The target is HisH, a subunit of bacterial imidazole glycerol phosphate synthase, an enzyme of histidine biosynthesis. The site is a patch of strands and neighbouring loops that mixes hydrophobic and charged side chains. The binder is a 116-residue nanobody, numbered sequentially rather than by an antibody scheme.

Target sequence: MNRLTVGLVDYGVGNLTSVTHALHDAGFRVRLAGDSTVLDACDVLLLPGVGAFPSAMKKLRDTGLDVYLRNAAKTNRPLLGICLGMQLLAEESFEMGHSKGLGILAGKVIPLRDTPWHIGWNSLKCTMSDSALHSSHGEFFYFNHSFALDGASEHVSAVTHVPGPVTAAVRHGRIAGLQFHPEKSQRAGTSLLRTLIQDIAHA

Starting binder: EVQLVESGGGQVETGGSLRLSCQASGSIRLVRLYAWFRQRPGKEREFVATIDVGPGKTTYGSSVKGRFTISRDNAKSTVYLQMNSLKPEDTAVYYCYALGFGRKSWGQGTQVTVSS

The predicted pose of the binder on its target:
């Protein structure tokens, strides 16, 4: 099979070196771009993110990538959001007030219930049988977040416990999201990226 | 299911104050966040304030920050919005909102009218 090209969406967020390296290690070509012409040529779009939801959404709007990503979702382009990038796909967030998200996936971003933050390694419990995440069940991944997606319902593909259930992954068709950082999760993260990106590309 | 009933709306002069109440009942143990939203005439519903159920952290919309205070009385299952230094542009229907575990609930709304 020909190597897939992942369009790593650049909307002005910082250091994407770890994500780029993880995608290369998973066997993908990577194009880091904020330009629609370059991103249109990619097989899978990856929305990264660090920092606060409101500032990330502002950067997406200022670059026009919010409209681009909504249109990509409407035209059934494979799309993966990582950490803040997954949260940006949601309807809205209550981080630092209230902000509309991209509205691509069902759910709302709210504070964690039982802790002010979830930082460190934690196990994944897959909730979908025969999912692309099957081999990741029980494996450990690196989390670093204070907010979580609530209300994704049947689209939840994995949870972690803190100590109650927290959405760790979502899947709806060719659209997926991960709350953890697969680029910081060593071999388990690389294996998951390879399997999941291949799966949404060919869904 | 969570039921929310607002009260305390009414008419007040510019510079005045009002306190809104939102009584929550039902499955309130599942609520993670309470909020106030408002809908000004001819406008979309907009965010006013939040209070999370855990540590009780509050946030505010930029147009009300410093003038409005959200608070919660756990024993009475009531959320309050203290509105001070009211302006004509604060005229709106105010809605209480509860969110948690994939469920959302809106109150019926209470009218606040700020006269010149």
């Amino acid at each position: 099979m020909n190597r897939l090209t992942v369009g790593l969406v650049d909307y002005g967020v910082g250091n994407l070196t770890s994500v780029t390296h993880a995608l290369h290690d998973a066997g993908f070509r990577v194009r880091l771009a904020g330009d629609s012409t370059v991103l249109d040529a990619c097989d899978v779009l990856l929305l990264p993110g660090v920092g606060a939801f409101p500032s990330a959404m502002k950067k997406l709007r200022d670059t026009g990538l919010d409209v681009y990503l909504r249109n990509a979702a409407k035209t059934n382009r494979p799309l993966l959001g990582i950490c803040l990038g997954m949260q940006l796909l949601a309807e809205e967030s209550f981080e630092m007030g209230h902000s509309k998200g991209l509205g691509i996936l069902a759910g709302k971003v709210i504070p964690l219930r039982d802790t002010p933050w979830h930082i460190g390694w934690n196990s994944l419990k897959c909730t979908m049988s025969d999912s692309a995440l099957h081999s990741s069940h029980g494996e450990f991944f690196y989390f670093n977040h204070s907010f979580a997606l609530d209300g994704a319902s049947e689209h939840v593909s994995a949870v972690t416990h803190v100590p109650g259930p927290v959405t760790a992954a979502v899947r709806h068709g060719r659209i997926a999201g991960l709350q953890f950082h697969p680029e910081k999760s060593q071999r388990a993260g690389t294996s998951l990226l390879r399997t999941l990106i291949q799966d949404i590309a060919h869904a | 299911e969570v039921q929310l009933v607002e009260s305390g709306g009414g008419q007040v002069e510019t510079g005045g104050s009002l306190r809104l109440s939102c009584q929550a009942s039902g499955s309130i143990r599942l609520v993670r966040l309470y909020a106030w939203f408002r809908q000004r005439p001819g406008k979309e519903r907009e965010f006013v304030a939040t209070i999370d159920v855990g540590p009780g952290k509050t946030t505010y919309g930029s147009s009300v920050k410093g003038r409005f205070t959200i608070s919660r009385d756990n024993a009475k299952s009531t959320v309050y919005l203290q509105m001070n230094s009211l302006k004509p542009e604060d005229t709106a229907v105010y809605y209480c909102y509860a969110l948690g575990f994939g469920r959302k609930s809106w109150g019926q709304g209470t009218q606040v009218t700020v006269s010149s």

At the start, the binder's Leu33, Phe37, Thr50, Tyr97 and Leu99 gather around target Phe94, while its Phe47 and Thr59 meet the loop just beyond. Binder Arg32 lies against target Ile110 and Arg113, and the CDR3 backbone hydrogen-bonds to target Asp150.

Every structure here is modelled, and every effect on binding is a computational judgement, not a measurement. Each round edits the template, meaning the best design so far.

Consider T50I. Does it raise, lower, or preserve binding to the target?

Prediction: It lowers it sharply. Thr50, in the binder's CDR2, rests against target Phe94. Isoleucine might seem a good partner for that ring, but the variant has no reliable pose. The space may be too tight for the larger side chain.

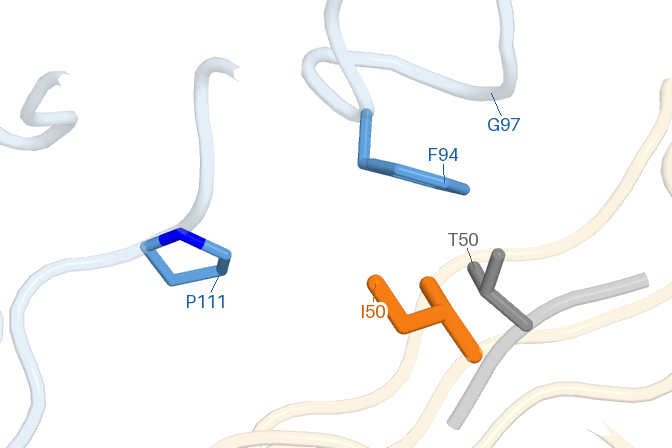
T50I near target Phe94, Gly97 and Pro111, with the old side chain gray, the new one orange and target residues blue. The close-ups each come from a single predicted structure, whose polar contacts are dashed; the description keeps to bonds found in a majority of the models.

Does binding get worse or better with G100N?

Prediction: Much worse, most likely. Gly100 in CDR3 only grazes target Asp150, yet with asparagine the binder cannot be placed confidently. Glycine may allow a backbone shape or close approach that a side chain prevents.

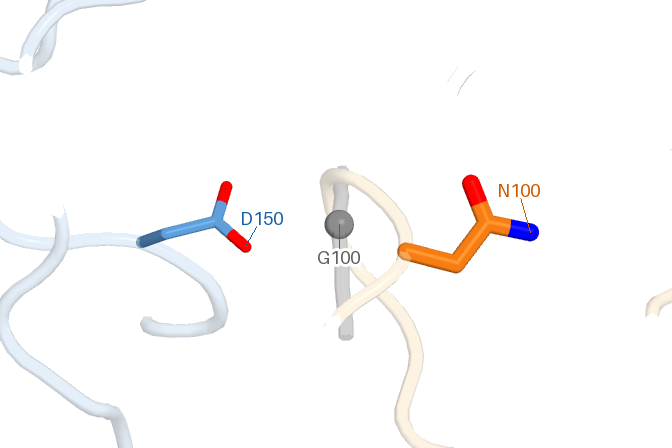
G100N beside target Asp150.

Does the binder bind better with T59I, L99I and G100S together?

Prediction: No, far worse. In the template, CDR2's Thr59 touches target Met96 and hydrogen-bonds to the backbone of target Gly97, while CDR3's Leu99 contacts target Phe94, Lys108 and Ile110. The edits remove a hydroxyl, move a branch and replace Gly100. No dependable pose results, and the blame cannot be divided.

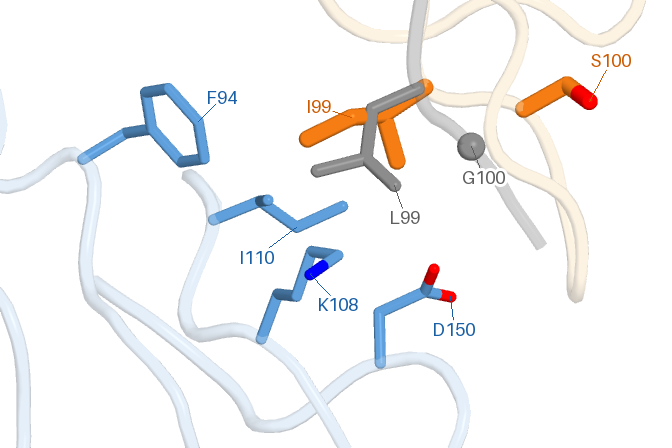
L99I and G100S laid onto the template's pose, near target Phe94, Lys108, Ile110 and Asp150.

Suppose G102A were introduced. What would happen to binding?

Prediction: It would probably weaken greatly. The backbone of Gly102 in CDR3 hydrogen-bonds to target Asp150. Alanine adds just a methyl group, but the pose becomes uncertain, perhaps because the loop needs glycine to make that approach.

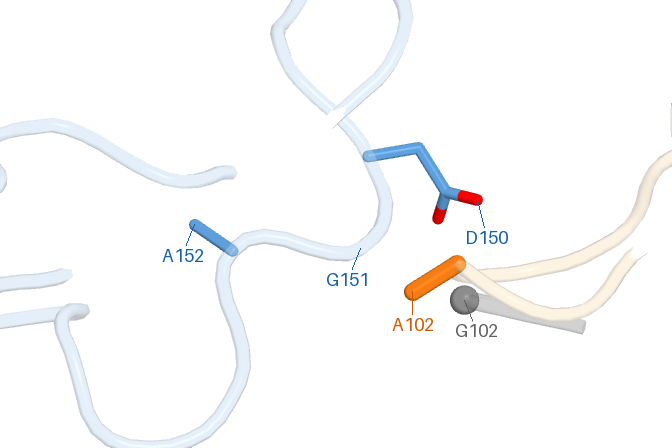
G102A laid onto the template's pose, near target Asp150, Gly151 and Ala152.

How does K104S fare against the target, compared with the template?

Prediction: It fares better. Lys104 in CDR3 holds a positive charge close to target Lys108. The small, neutral serine only brushes that residue, so the gain probably comes from relieving repulsion. K104S joins the template.

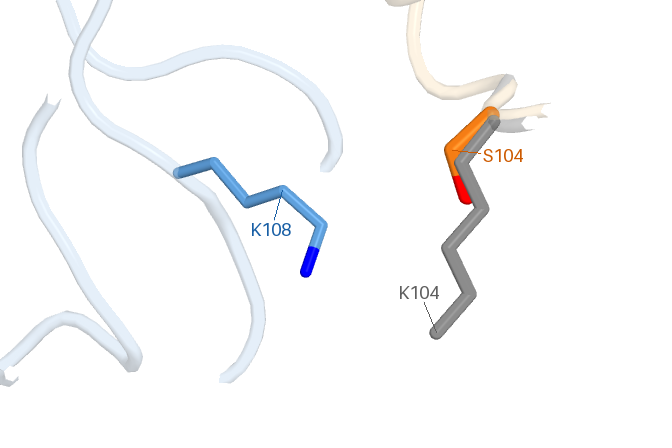
K104S beside target Lys108.

Consider D52G, Y97F and G100N together. Do they raise, lower, or preserve binding?

Prediction: They lower it steeply. In the template, CDR2's Asp52 skims target Pro111 and CDR3's Tyr97 leans on target Phe94. The variant has no trustworthy pose. G100N was damaging alone and could explain this, so we learn little about removing the aspartate or the tyrosine hydroxyl.

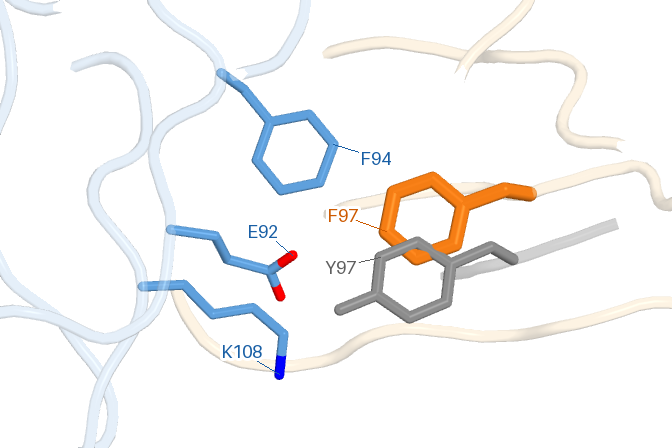
Y97F near target Glu92, Phe94 and Lys108.

Is binding worse or better with L33N?

Prediction: Most likely far worse. Leu33 in CDR1 is part of the hydrophobic cluster around target Phe94. Asparagine is similar in size, but its polar amide probably suits that setting poorly, and no clear pose emerges.

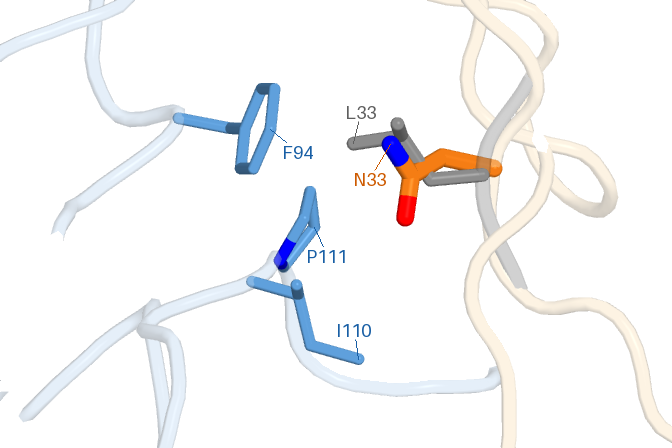
L33N laid onto the template's pose, near target Phe94, Ile110 and Pro111.

Does the binder bind the target better with F101W?

Prediction: No, worse. Phe101 in CDR3 lies against target Arg113, and its backbone hydrogen-bonds to target Asp150. Tryptophan spreads across target Ile110, Leu112, Arg113 and Asp150, but the hydrogen bond disappears and binder Arg32 loses contact with target Ile110. The larger ring seems to gain surface at the cost of better interactions.

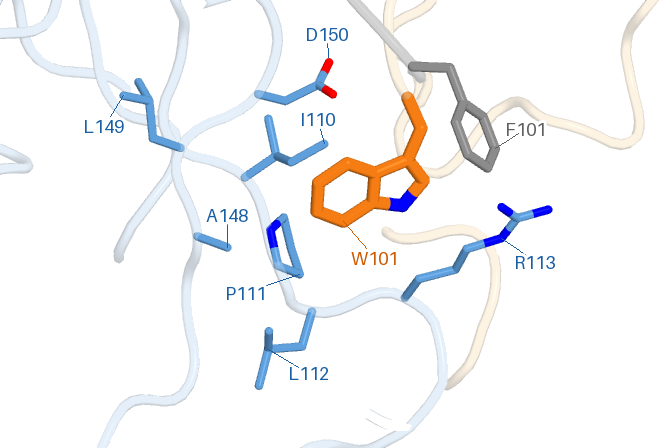
F101W among target Ile110, Leu112, Arg113 and Asp150.

Suppose R32Y, G54I and R103W were introduced. What would binding do?

Prediction: It would probably weaken. In CDR1, tyrosine keeps Arg32's contact with target Ile110 but trades target Arg113 for Pro111. Position 54 in CDR2 makes no steady contact either way, and position 103 in CDR3 still only grazes target Asp150. Binder Thr50 picks up target Gly97, but Phe101 loses its backbone bond to target Asp150. That loss may matter, though no single edit can be blamed.

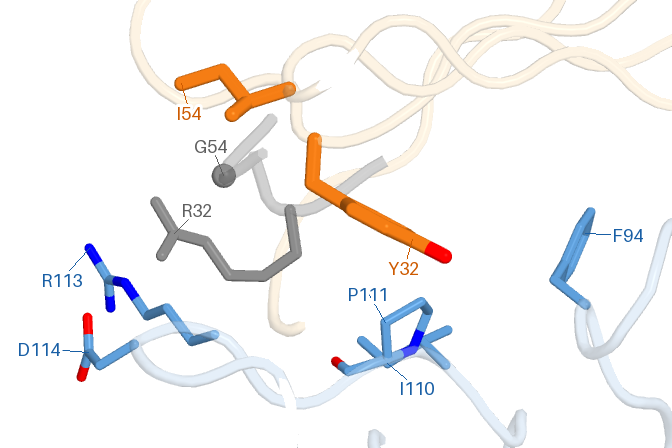
R32Y and G54I, with target Ile110, Pro111 and Arg113.

How does the T50Q variant compare with the template?

Prediction: It fares much worse. Glutamine puts a longer polar side chain where binder Thr50 meets target Phe94, and the pose is no longer convincing. A hydrophobic and a polar replacement have both done badly, which points to size as the likely limit.

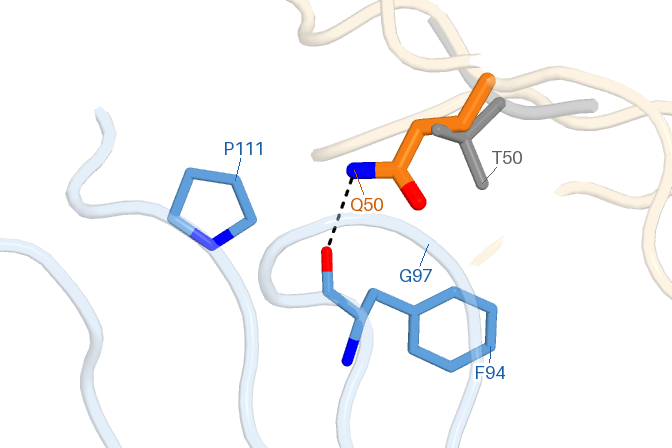
T50Q near target Phe94, Gly97 and Pro111.

Consider L99Q, G102D and R103A. Do they raise, lower, or preserve binding?

Prediction: They lower it greatly. These CDR3 edits make Leu99's hydrophobic contact polar, put an acid where Gly102 bonds to target Asp150, and remove a positive charge near that same aspartate. Each is a plausible liability, but they come together and leave no reliable pose to inspect.

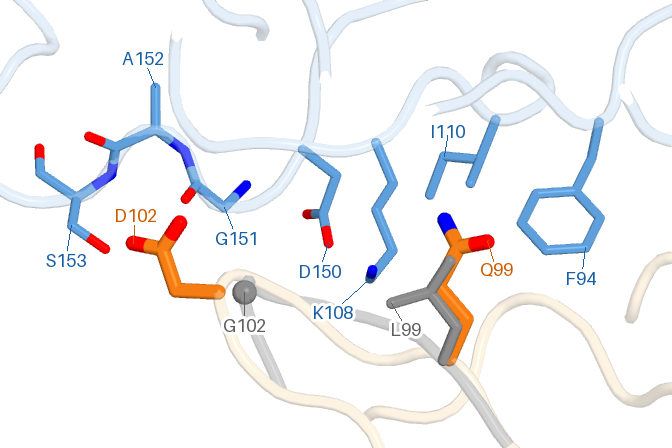
L99Q and G102D laid onto the template's pose, near target Phe94, Lys108, Ile110 and Asp150.

Does binding get worse or better with L99V?

Prediction: Better, most likely. Binder Leu99 reaches target Phe94, Lys108 and Ile110, whereas valine keeps only Ile110. Binder Arg32 also gains contact with target Pro111. The contacts alone do not explain the gain, though a shorter hydrophobic side chain may let CDR3 settle more comfortably. L99V is carried forward.

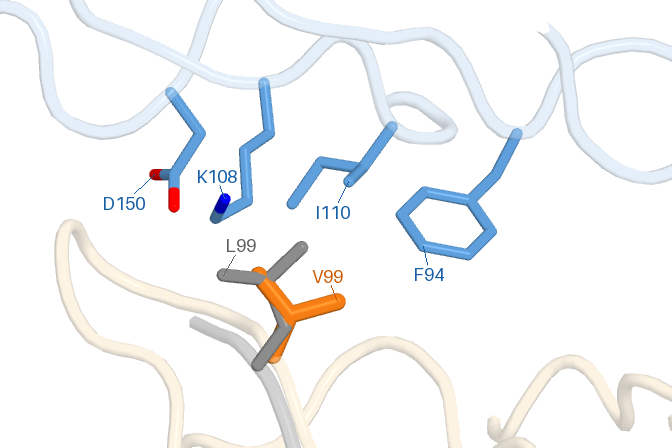
L99V among target Phe94, Lys108, Ile110 and Asp150.

Does the binder bind better with R32L, Y97I and G100H?

Prediction: No, much worse. Leucine retains most of Arg32's packing but cannot make its hydrogen bonds to the backbone of target Pro111 and Leu112. Isoleucine gives up Tyr97's contacts with target Phe94 and Lys108. His100 makes a backbone hydrogen bond with target Lys108, yet binder Phe101 loses its bond to target Asp150 and binder Thr50 leaves target Phe94. A few new contacts elsewhere apparently cannot compensate, and the edits' separate effects are unknown.

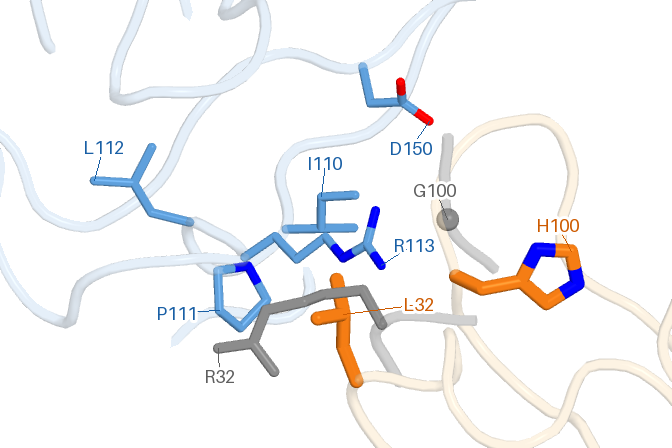
R32L and G100H, with target Ile110, Pro111, Leu112, Arg113 and Asp150.

Suppose D52Y, G54L and P55T were introduced. What would happen to binding?

Prediction: It would likely improve. These CDR2 positions have had almost no contact with the target. Now Tyr52 hydrogen-bonds to the backbone of target Phe94 and sits against target Pro111 and Phe147, using both its hydroxyl and its ring. Leu54 covers target Thr115 and Pro116, which Thr55 also brushes.

Elsewhere, binder Arg32 exchanges its contacts with target Pro111 and Leu112 for a salt bridge to target Asp150. Binder Leu33 reaches target Ile110, and binder Thr59 regains its bond to the backbone of target Gly97. The broader interface plausibly explains the gain, with credit going to the set. All three edits enter the template.

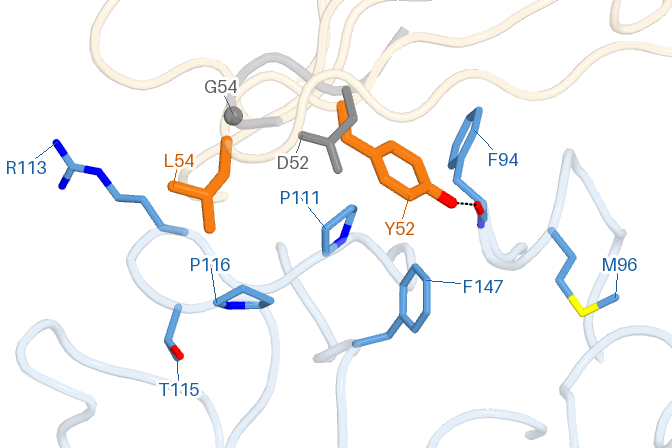
D52Y and G54L, with target Phe94, Pro111, Thr115, Pro116 and Phe147.

How does G100S fare against the target, compared with the template?

Prediction: It fares far worse. Like binder Gly100, serine only skims target Ile110 and Asp150. The losses appear in CDR1, where Arg32 and Leu33 both leave target Ile110 and the salt bridge to target Asp150 breaks. Even a small side chain here seems to disturb the neighbouring loop.

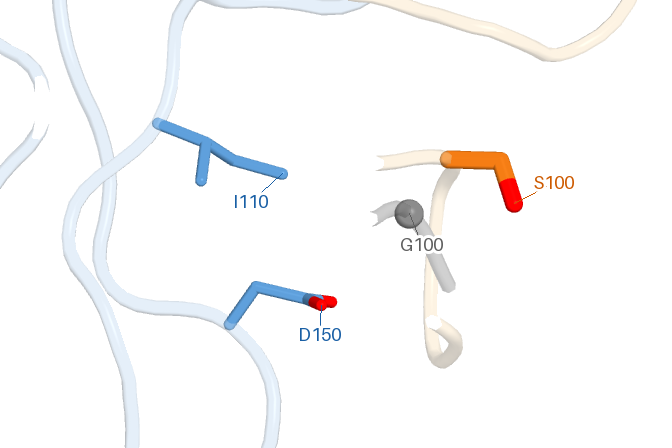
G100S near target Ile110 and Asp150.

Consider R29Q. Does it raise, lower, or preserve binding?

Prediction: It roughly preserves it. Arg29 in CDR1 has no steady target contact, and glutamine merely grazes target Arg113. A charge this peripheral seems to matter little, and the template keeps Arg29.

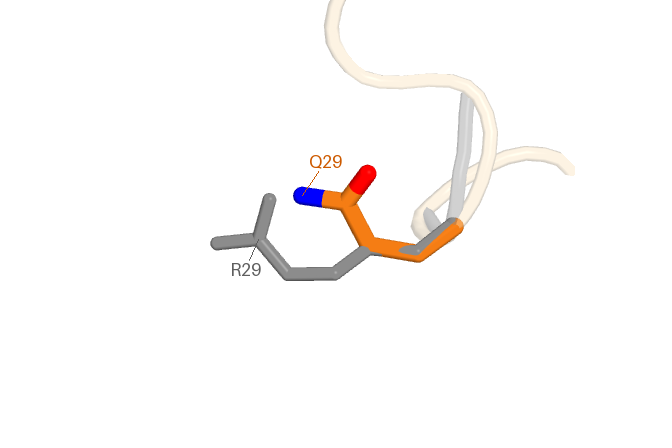
R29Q, with no target residue close enough to be drawn.

The best design carries D52Y, G54L, P55T, L99V and K104S. It is predicted to bind far better than the starting nanobody, with a confidently modelled interface.

Final binder: EVQLVESGGGQVETGGSLRLSCQASGSIRLVRLYAWFRQRPGKEREFVATIYVLTGKTTYGSSVKGRFTISRDNAKSTVYLQMNSLKPEDTAVYYCYAVGFGRSSWGQGTQVTVSS

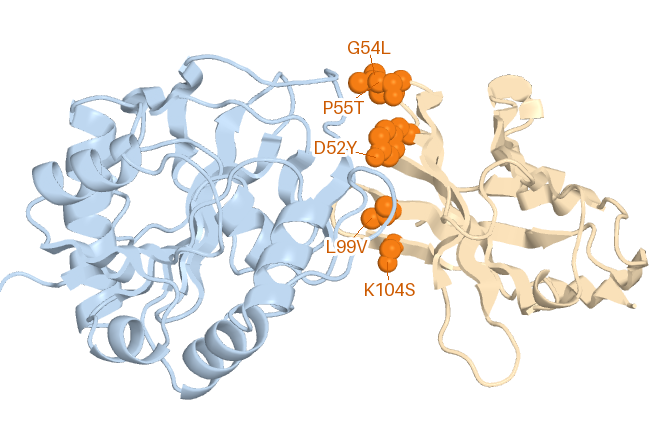
The final complex, with the target pale blue, the binder pale orange and side chains that differ from the start as orange spheres.

The predictions favor a hydrophobic and aromatic surround for target Phe94, supplied by binder Leu33, Phe37 and Tyr97. Beside it, binder Phe47 and Thr59 hold the target's Met96 to His98 loop. Target Ile110 is met by binder Arg32, Leu33 and a compact valine at 99. In CDR2, Tyr52 and Leu54, favored as a set with Thr55, extend the interface over target Pro111, Phe147, Thr115 and Pro116.

Target Asp150 is the main polar anchor in the model, taking a salt bridge from binder Arg32 and hydrogen bonds from the backbone at 101 and 102. The predictions favor glycine at binder positions 100 and 102, phenylalanine over tryptophan at 101, and a small neutral residue at 104. They disfavor enlarging binder Thr50, making Leu33 polar, adding side chains at those CDR3 glycines, and placing a positive charge next to target Lys108.